Designing a minibinder against the chaperone NapD

The target is NapD from Desulfobulbaceae, possibly a single domain of it: MLVASGYVEVNEESELEQVKATLEADNIEVTEAQGVKIVFLIERDRAGEVKAALDGLKDIPGVRTVYLAYYSLECSDQEKDELLA

The starting design is a 76-residue minibinder: MKREEIIEKMTKHAKEFLNNGKELTLKADITINGEKYVEEVPFSKDGDGDDDEAQEEAQDKIMEIVEEAEEILAKQ

Co-folded model of the target and the binder:
Amino acid sequence: MLVASGYVEVNEESELEQVKATLEADNIEVTEAQGVKIVFLIERDRAGEVKAALDGLKDIPGVRTVYLAYYSLECSDQEKDELLA
Amino acid sequence: MKREEIIEKMTKHAKEFLNNGKELTLKADITINGEKYVEEVPFSKDGDGDDDEAQEEAQDKIMEIVEEAEEILAKQ
């Protein structure tokens, strides 16, 4: 499981709700939203999926800038917690 | 790492960035087979145009490390 967190800067405060809803529709958690900034968290199984999600954030209407702030990777055969179906 | 610990660190880090808005350390906390690798890439938000490049370079560097870690794990 891979976790990436950062924030999205939107062009205007009026676009905050739309961008937040788009993030949540893509299974991206919003942990904080203030003014024109939205703190997000992305949880995926693969690095490629995280990268795709990050790249997609730039294409959301109303998004000005995407900043990645923190990234955590925990992968181990010994941690068979990822046996999901 | 524990999801709760990650969320707490990210929330604190993001709040500092939202409140100060000038500098951010991009962190990667990577664990492969119980071994931890921590990478920190500082960048500044306050440069004219250079902030965007610095952030992209930090993101690219972190993603290279993540992809390399995945390859190592897959090739056990």

The site spans target strands that include Ser5, Tyr7, Val39, Glu43 and Val66 to Cys75, together with the Arg46 loop and the helix bearing Lys51. The starting design cannot be placed on the target with confidence. Every structure and binding effect here is computed, not measured. Mutations are always in the binder, and each trial starts from the best design so far.

Trial 1. When p.Thr11Ala, p.His13Gln, p.Leu26Ala and p.Val66Leu are modeled, the complex is destabilized. These changes fall in both binder helices and strand 1, but the binder still has no reliable placement, so contacts cannot explain the result.

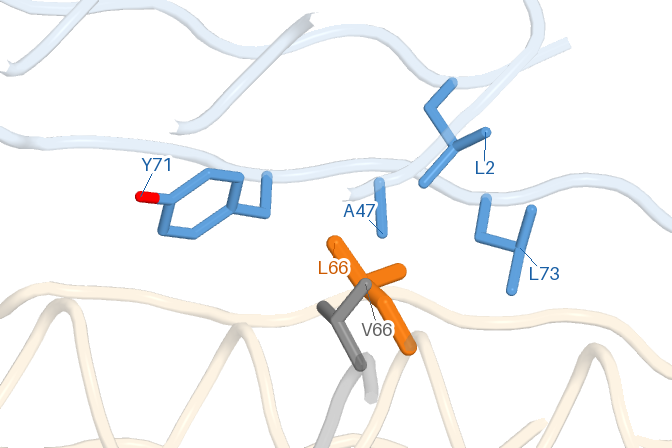
Binder p.Val66Leu with target Leu2, Ala47, Tyr71 and Leu73, showing the old side chain in gray, the new in orange and the target in blue. In every panel, a dashed line is a polar contact in that particular model; only those that persist from model to model count as bonds in the text.

Trial 2. It seems that the p.Arg3His, p.Phe17Leu, p.Asn33Asp, p.Phe43Leu variant is predicted to bind less strongly than the best design so far. It gives up a positive charge and two aromatic rings, but its position is too uncertain to interpret.

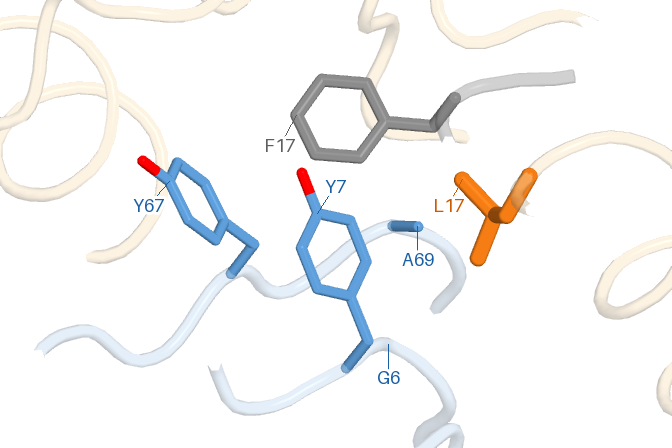
Binder p.Phe17Leu with target Gly6, Tyr7, Tyr67 and Ala69.

Trial 3. Consider p.Lys9Gln, p.Phe17Leu and p.Met63Phe, which tend to leave predicted binding alone. Contacts do emerge: in helix 1, Gln9 grazes target Tyr70 and Leu17 meets target Ala69, while Phe63 in helix 2 lies against target Val50, Lys51, Leu54 and Tyr71. The set is not kept.

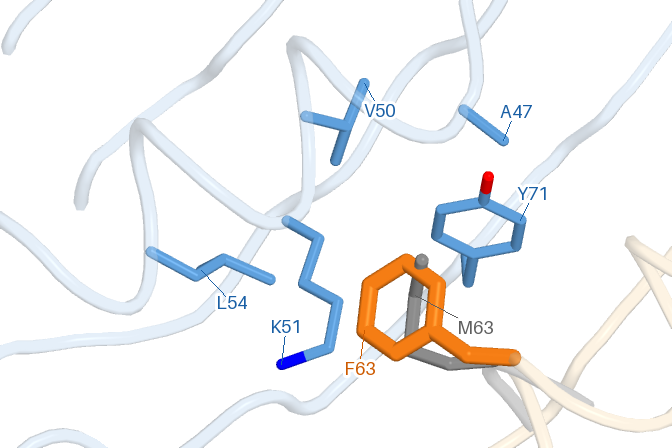
Binder p.Met63Phe with target Val50, Lys51, Leu54 and Tyr71.

Trial 4. The p.Arg3His, p.Lys27Tyr, p.Leu73Arg variant is the weaker binder in the model. It puts a charge in place of a helix 2 hydrophobic residue, but with no dependable docking the cause remains open.

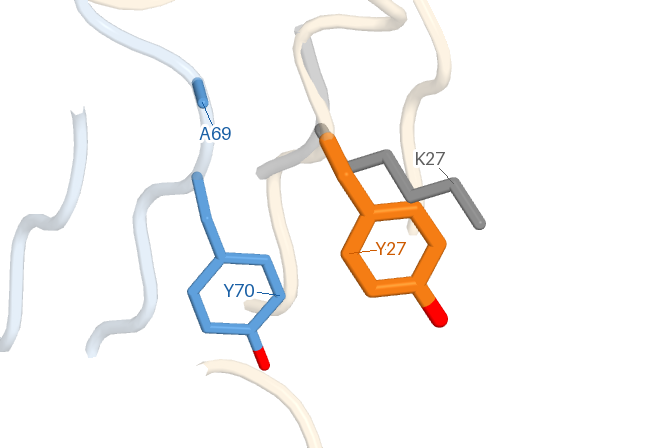
Binder p.Lys27Tyr with target Ala69 and Tyr70.

Trial 5. With p.Met10Ala, p.His13Ile and p.Leu73Ile, the predicted interface is far better, and the binder now has a defined position. In helix 1, Ala10 forms a backbone hydrogen bond to target Ser5 and touches target Tyr70, while Ile13 rests on target Ala69 and Tyr70. In helix 2, Ile73 meets target Cys75. Nonpolar side chains plausibly suit this surface, though no mutation is isolated. All three are carried forward.

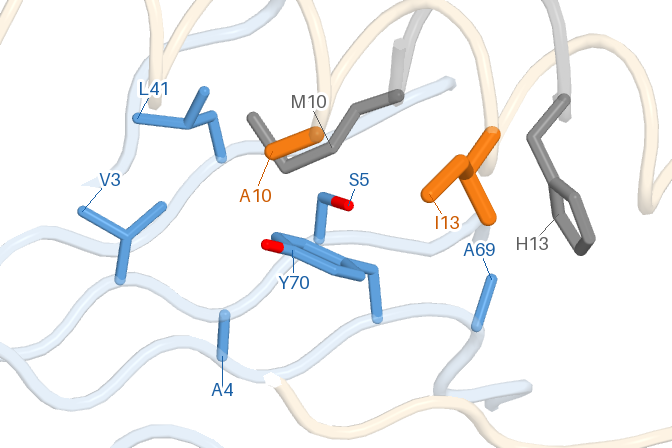
Binder p.Met10Ala and p.His13Ile with target Ser5, Ala69 and Tyr70.

Trial 6. When p.Leu18Met, p.Gln55Asn, p.Met63Ile and p.Ala74Asp are modeled, the complex is stabilized. Flexible Met18 in helix 1 adds target Val39 to leucine's contacts with target Tyr7 and Lys37. In helix 2, Asn55 shifts a hydrogen bond from the backbone of target Leu68 to that of Val66, and Ile63 exchanges target Tyr71 for Leu54. Asp74 forms a salt bridge with target Arg46, where alanine had no partner. The longer reach and charge pairing may both help. All four are kept.

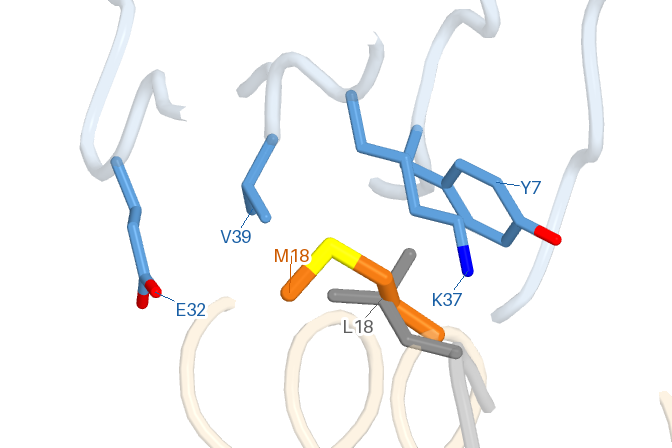
Binder p.Leu18Met with target Tyr7, Lys37 and Val39.

Trial 7. The p.Ile13Lys, p.Met18Leu, p.Asp74Glu, p.Lys75Ser variant seems, by prediction, to bind less strongly. Lys13 loses target Ala69 and Leu18 loses target Val39. Glu74 preserves the salt bridge, and binder position 75 makes no lasting contact either way. Reduced nonpolar contact along helix 1 is a possible cause.

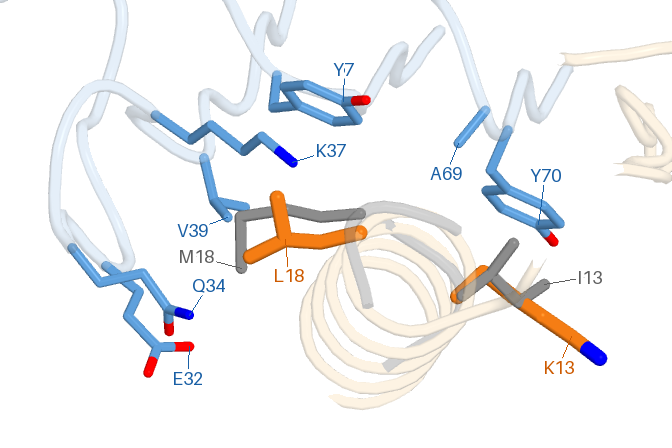
Binder p.Met18Leu and p.Ile13Lys with target Tyr7, Val39, Ala69 and Tyr70.

Trial 8. Consider p.Leu26Phe, p.Glu56Ala and p.Glu67Lys, which tend to worsen predicted binding. Phe26 in strand 1 extends leucine's contact with target Leu68 through to Tyr71. However, helix 2 loses two glutamates that brushed target Lys58 and Lys51, and binder Thr31 and Gln59 lose hydrogen bonds. These polar losses may outweigh the ring's extra coverage.

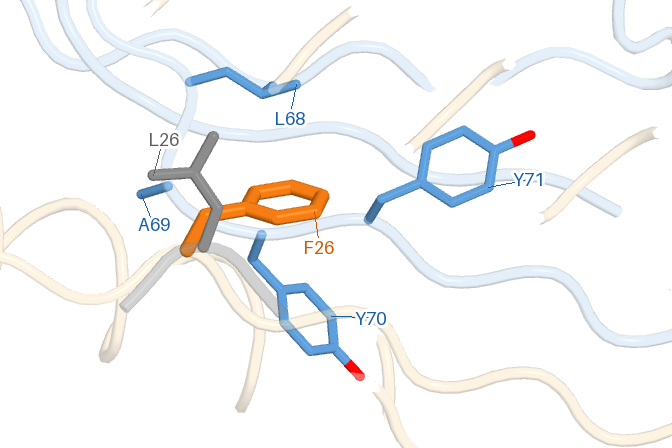
Binder p.Leu26Phe with target Leu68, Ala69, Tyr70 and Tyr71.

Trial 9. The p.Ala10Arg, p.Ile13Lys, p.Lys27Arg variant is predicted to be neither stronger nor weaker, and is set aside. Arg10 keeps alanine's contacts and adds a salt bridge to target Glu43, so position 10 apparently need not be small. Lys13 only skims target Ala69, and binder Arg3 loses contact with target Glu43; gains and losses may cancel. Arg27 retains strand 1's backbone hydrogen bonds to target Ala69 and Tyr71.

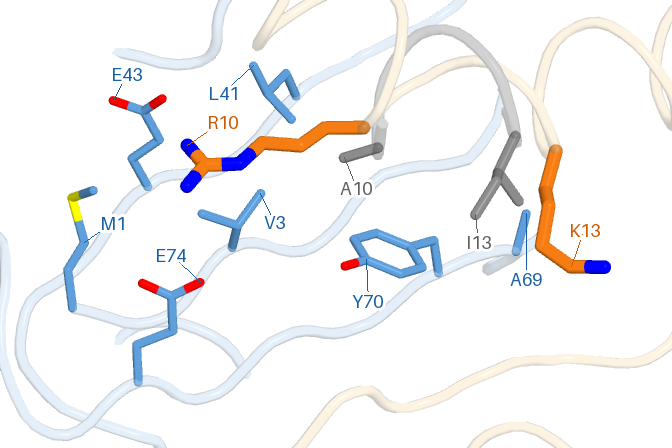
Binder p.Ala10Arg and p.Ile13Lys with target Val3, Glu43, Ala69 and Tyr70.

Trial 10. For p.Ile7Ala, p.Ala28Leu and p.Ile73Gly, the modeled interface is likely worse. Leu28 in strand 1 reaches target Tyr71 better than alanine does, but Ala7 in helix 1 nearly lets go of target Leu41, and Gly73 loses target Leu73. Removing hydrophobic bulk probably costs more than Leu28 adds, and glycine may also loosen helix 2.

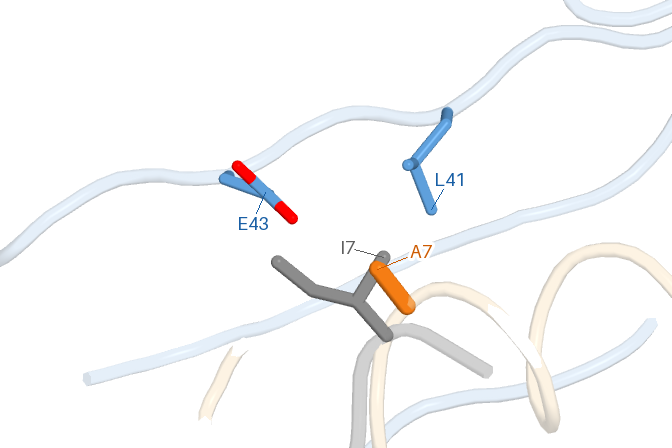
Binder p.Ile7Ala with target Leu41 and Glu43.

Trial 11. When p.Lys27Arg, p.Asn55Glu and p.Ile62Val are modeled, the complex is essentially unaffected. Arg27 preserves the strand pairing, and the smaller Val62 in helix 2 still reaches target Tyr71. Glu55 stays against target Tyr67 but drops the hydrogen bond to target Val66, suggesting that bond is dispensable. None is kept.

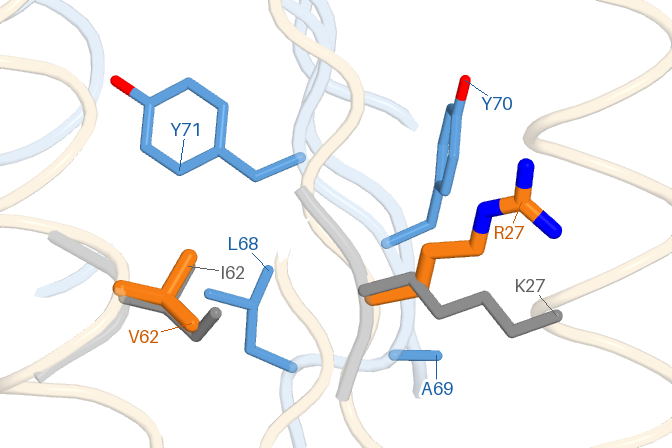
Binder p.Lys27Arg and p.Ile62Val with target Ala69, Tyr70 and Tyr71.

Trial 12. It seems that the p.Phe43Leu, p.Glu70Asp, p.Asp74Glu variant has about the same predicted affinity as the best design so far, which stays. Leu43 in strand 2 loses the ring's contact with target Tyr67. Both acids in helix 2 still pair with target Arg46, so charge appears to matter more there than length.

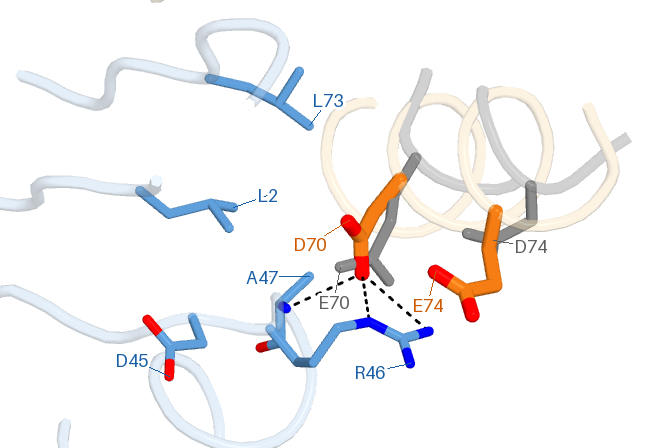
Binder p.Glu70Asp and p.Asp74Glu with target Arg46 and Ala47.

Trial 13. Consider p.Glu23Asn, p.Lys27Arg and p.Ala54Lys, which tend to improve predicted binding. Contacts do not explain this: Asn23 in strand 1 and Lys54 in helix 2 have no persistent target partner, and Arg27 repeats lysine's interactions. The added positive charge might suit this acidic target overall, but that is conjecture. All three are carried forward.

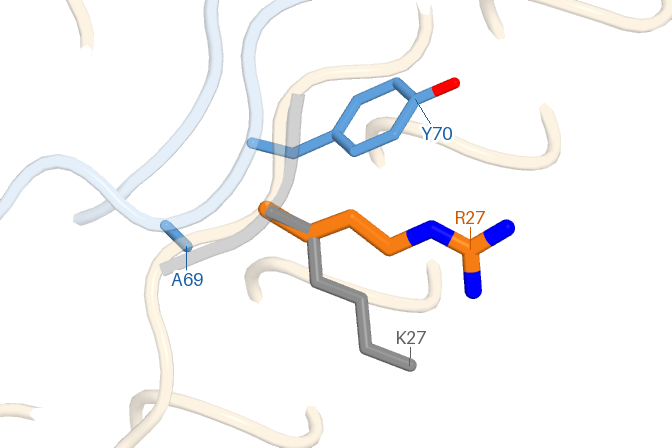
Binder p.Lys27Arg with target Ala69 and Tyr70.

Trial 14. The p.Asp29Glu, p.Lys45Ala, p.Val66Ala variant is computed to be the weaker binder. Glu29 in strand 1 keeps aspartate's hydrogen bonds to target Tyr70, Tyr71 and Leu73. Ala45, in a loop, loses lysine's hydrogen bond to target Tyr7 and its contact with target Tyr67, while Ala66 in helix 2 no longer reaches target Leu73. The two truncations are the likelier causes.

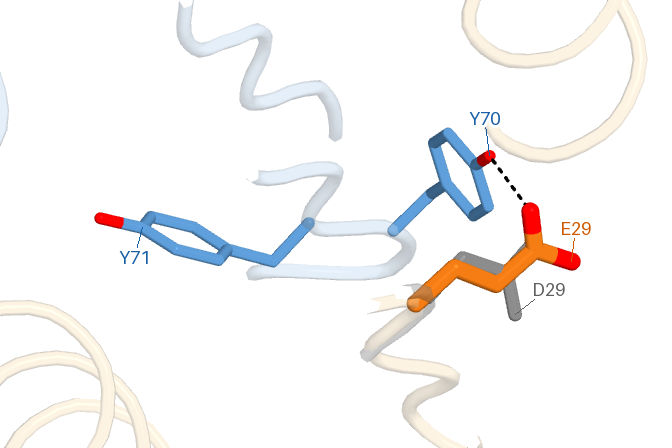
Binder p.Asp29Glu with target Tyr70 and Tyr71.

Trial 15. With p.Met1Ser, p.Lys2Ser, p.Thr11Ile and p.Lys15Arg, the predicted interface is likely better. Ser1 keeps a backbone hydrogen bond to target Glu74, and Ser2 remains free. In helix 1, Ile11 offers target Thr31 a more hydrophobic neighbor, and Arg15 maintains the salt bridge to target Glu32 with less packing than lysine. Binder Gln59 gains a hydrogen bond to target Lys58. These modest shifts single out no cause, and all four mutations are kept.

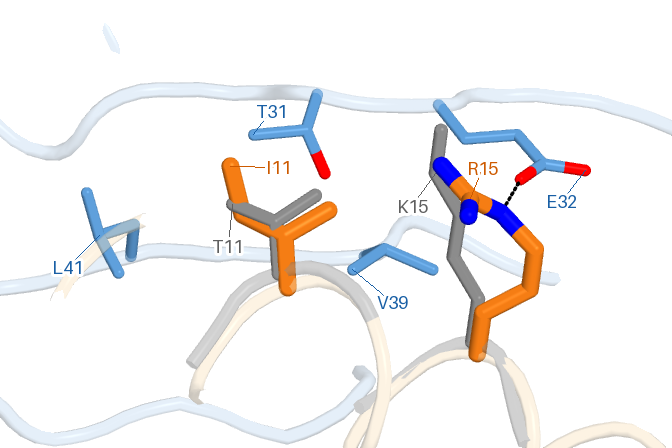
Binder p.Thr11Ile and p.Lys15Arg with target Thr31, Glu32 and Val39.

Trial 16. When p.Arg3Ser, p.Met18Leu and p.Asn55Trp are modeled, the complex is greatly destabilized. Ser3 in helix 1 loses arginine's salt bridge to target Glu43, and Leu18 again misses target Val39. Bulky Trp55 touches target Tyr67 but gives up the hydrogen bond to target Val66. Since Glu55 shed that bond harmlessly, the helix 1 losses or tryptophan's size seem more probable explanations.

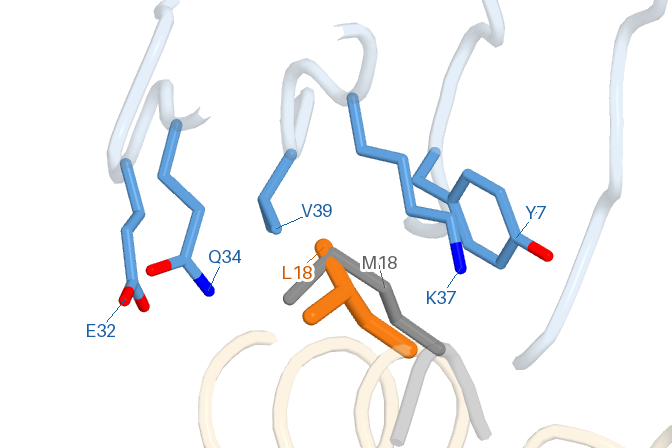
Binder p.Met18Leu with target Tyr7, Lys37 and Val39.

Trial 17. The p.Arg3Ala, p.Leu26Ile, p.Asn33Ser, p.Glu67Pro variant is predicted to bind far less strongly. Ile26 adds target Ala69, and Ser33, in a loop, gains hydrogen bonds to target Cys75 and Asp77. Yet Ala3 forfeits the salt bridge to target Glu43, and Pro67 loses faint contacts and may distort helix 2. Both large drops remove Arg3, which implicates it without isolating it.

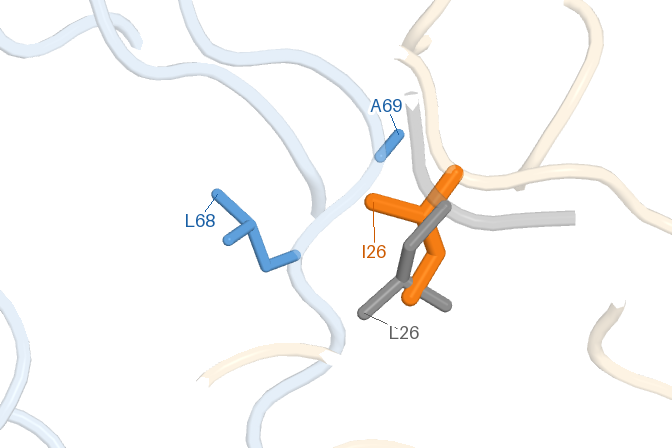
Binder p.Leu26Ile with target Leu68 and Ala69.

The best design overall comes from trial 15 and combines the mutations of trials 5, 6, 13 and 15. It is predicted to bind far better than the start, with a confidently modeled interface: SSREEIIEKAIKIAREFMNNGKNLTLRADITINGEKYVEEVPFSKDGDGDDDEKNEEAQDKIIEIVEEAEEIIDKQ

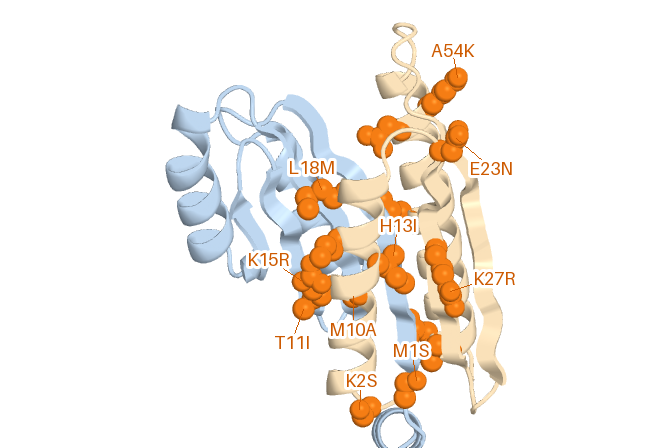
The final complex, with the target in pale blue, the binder in pale orange and side chains that differ from the start as orange spheres.

The predictions favor a binder whose strand pairs with target Ala69 to Cys75 through the backbone of binder residues 27, 29 and 31, with a helix on either side. Along helix 1 they favor Ile7 against target Leu41, Ile13 against target Ala69 and Tyr70, and Met18 reaching target Val39. Binder position 10 accepts alanine or arginine. Along helix 2 they favor aliphatic side chains at 62, 63, 66 and 73, covering target Lys51, Leu54, Tyr71 and Leu73.

Around this core, the predictions favor complementary polar groups: binder Arg3 for target Glu43, a basic residue at 15 for target Glu32, Lys45 for target Tyr7, and acids at 70 and 74 for target Arg46. They argue against removing Arg3, shortening binder residues 7, 45, 66 or 73, returning to Leu18, or placing proline in helix 2. Because mutations always come in groups, each of these preferences remains an inference.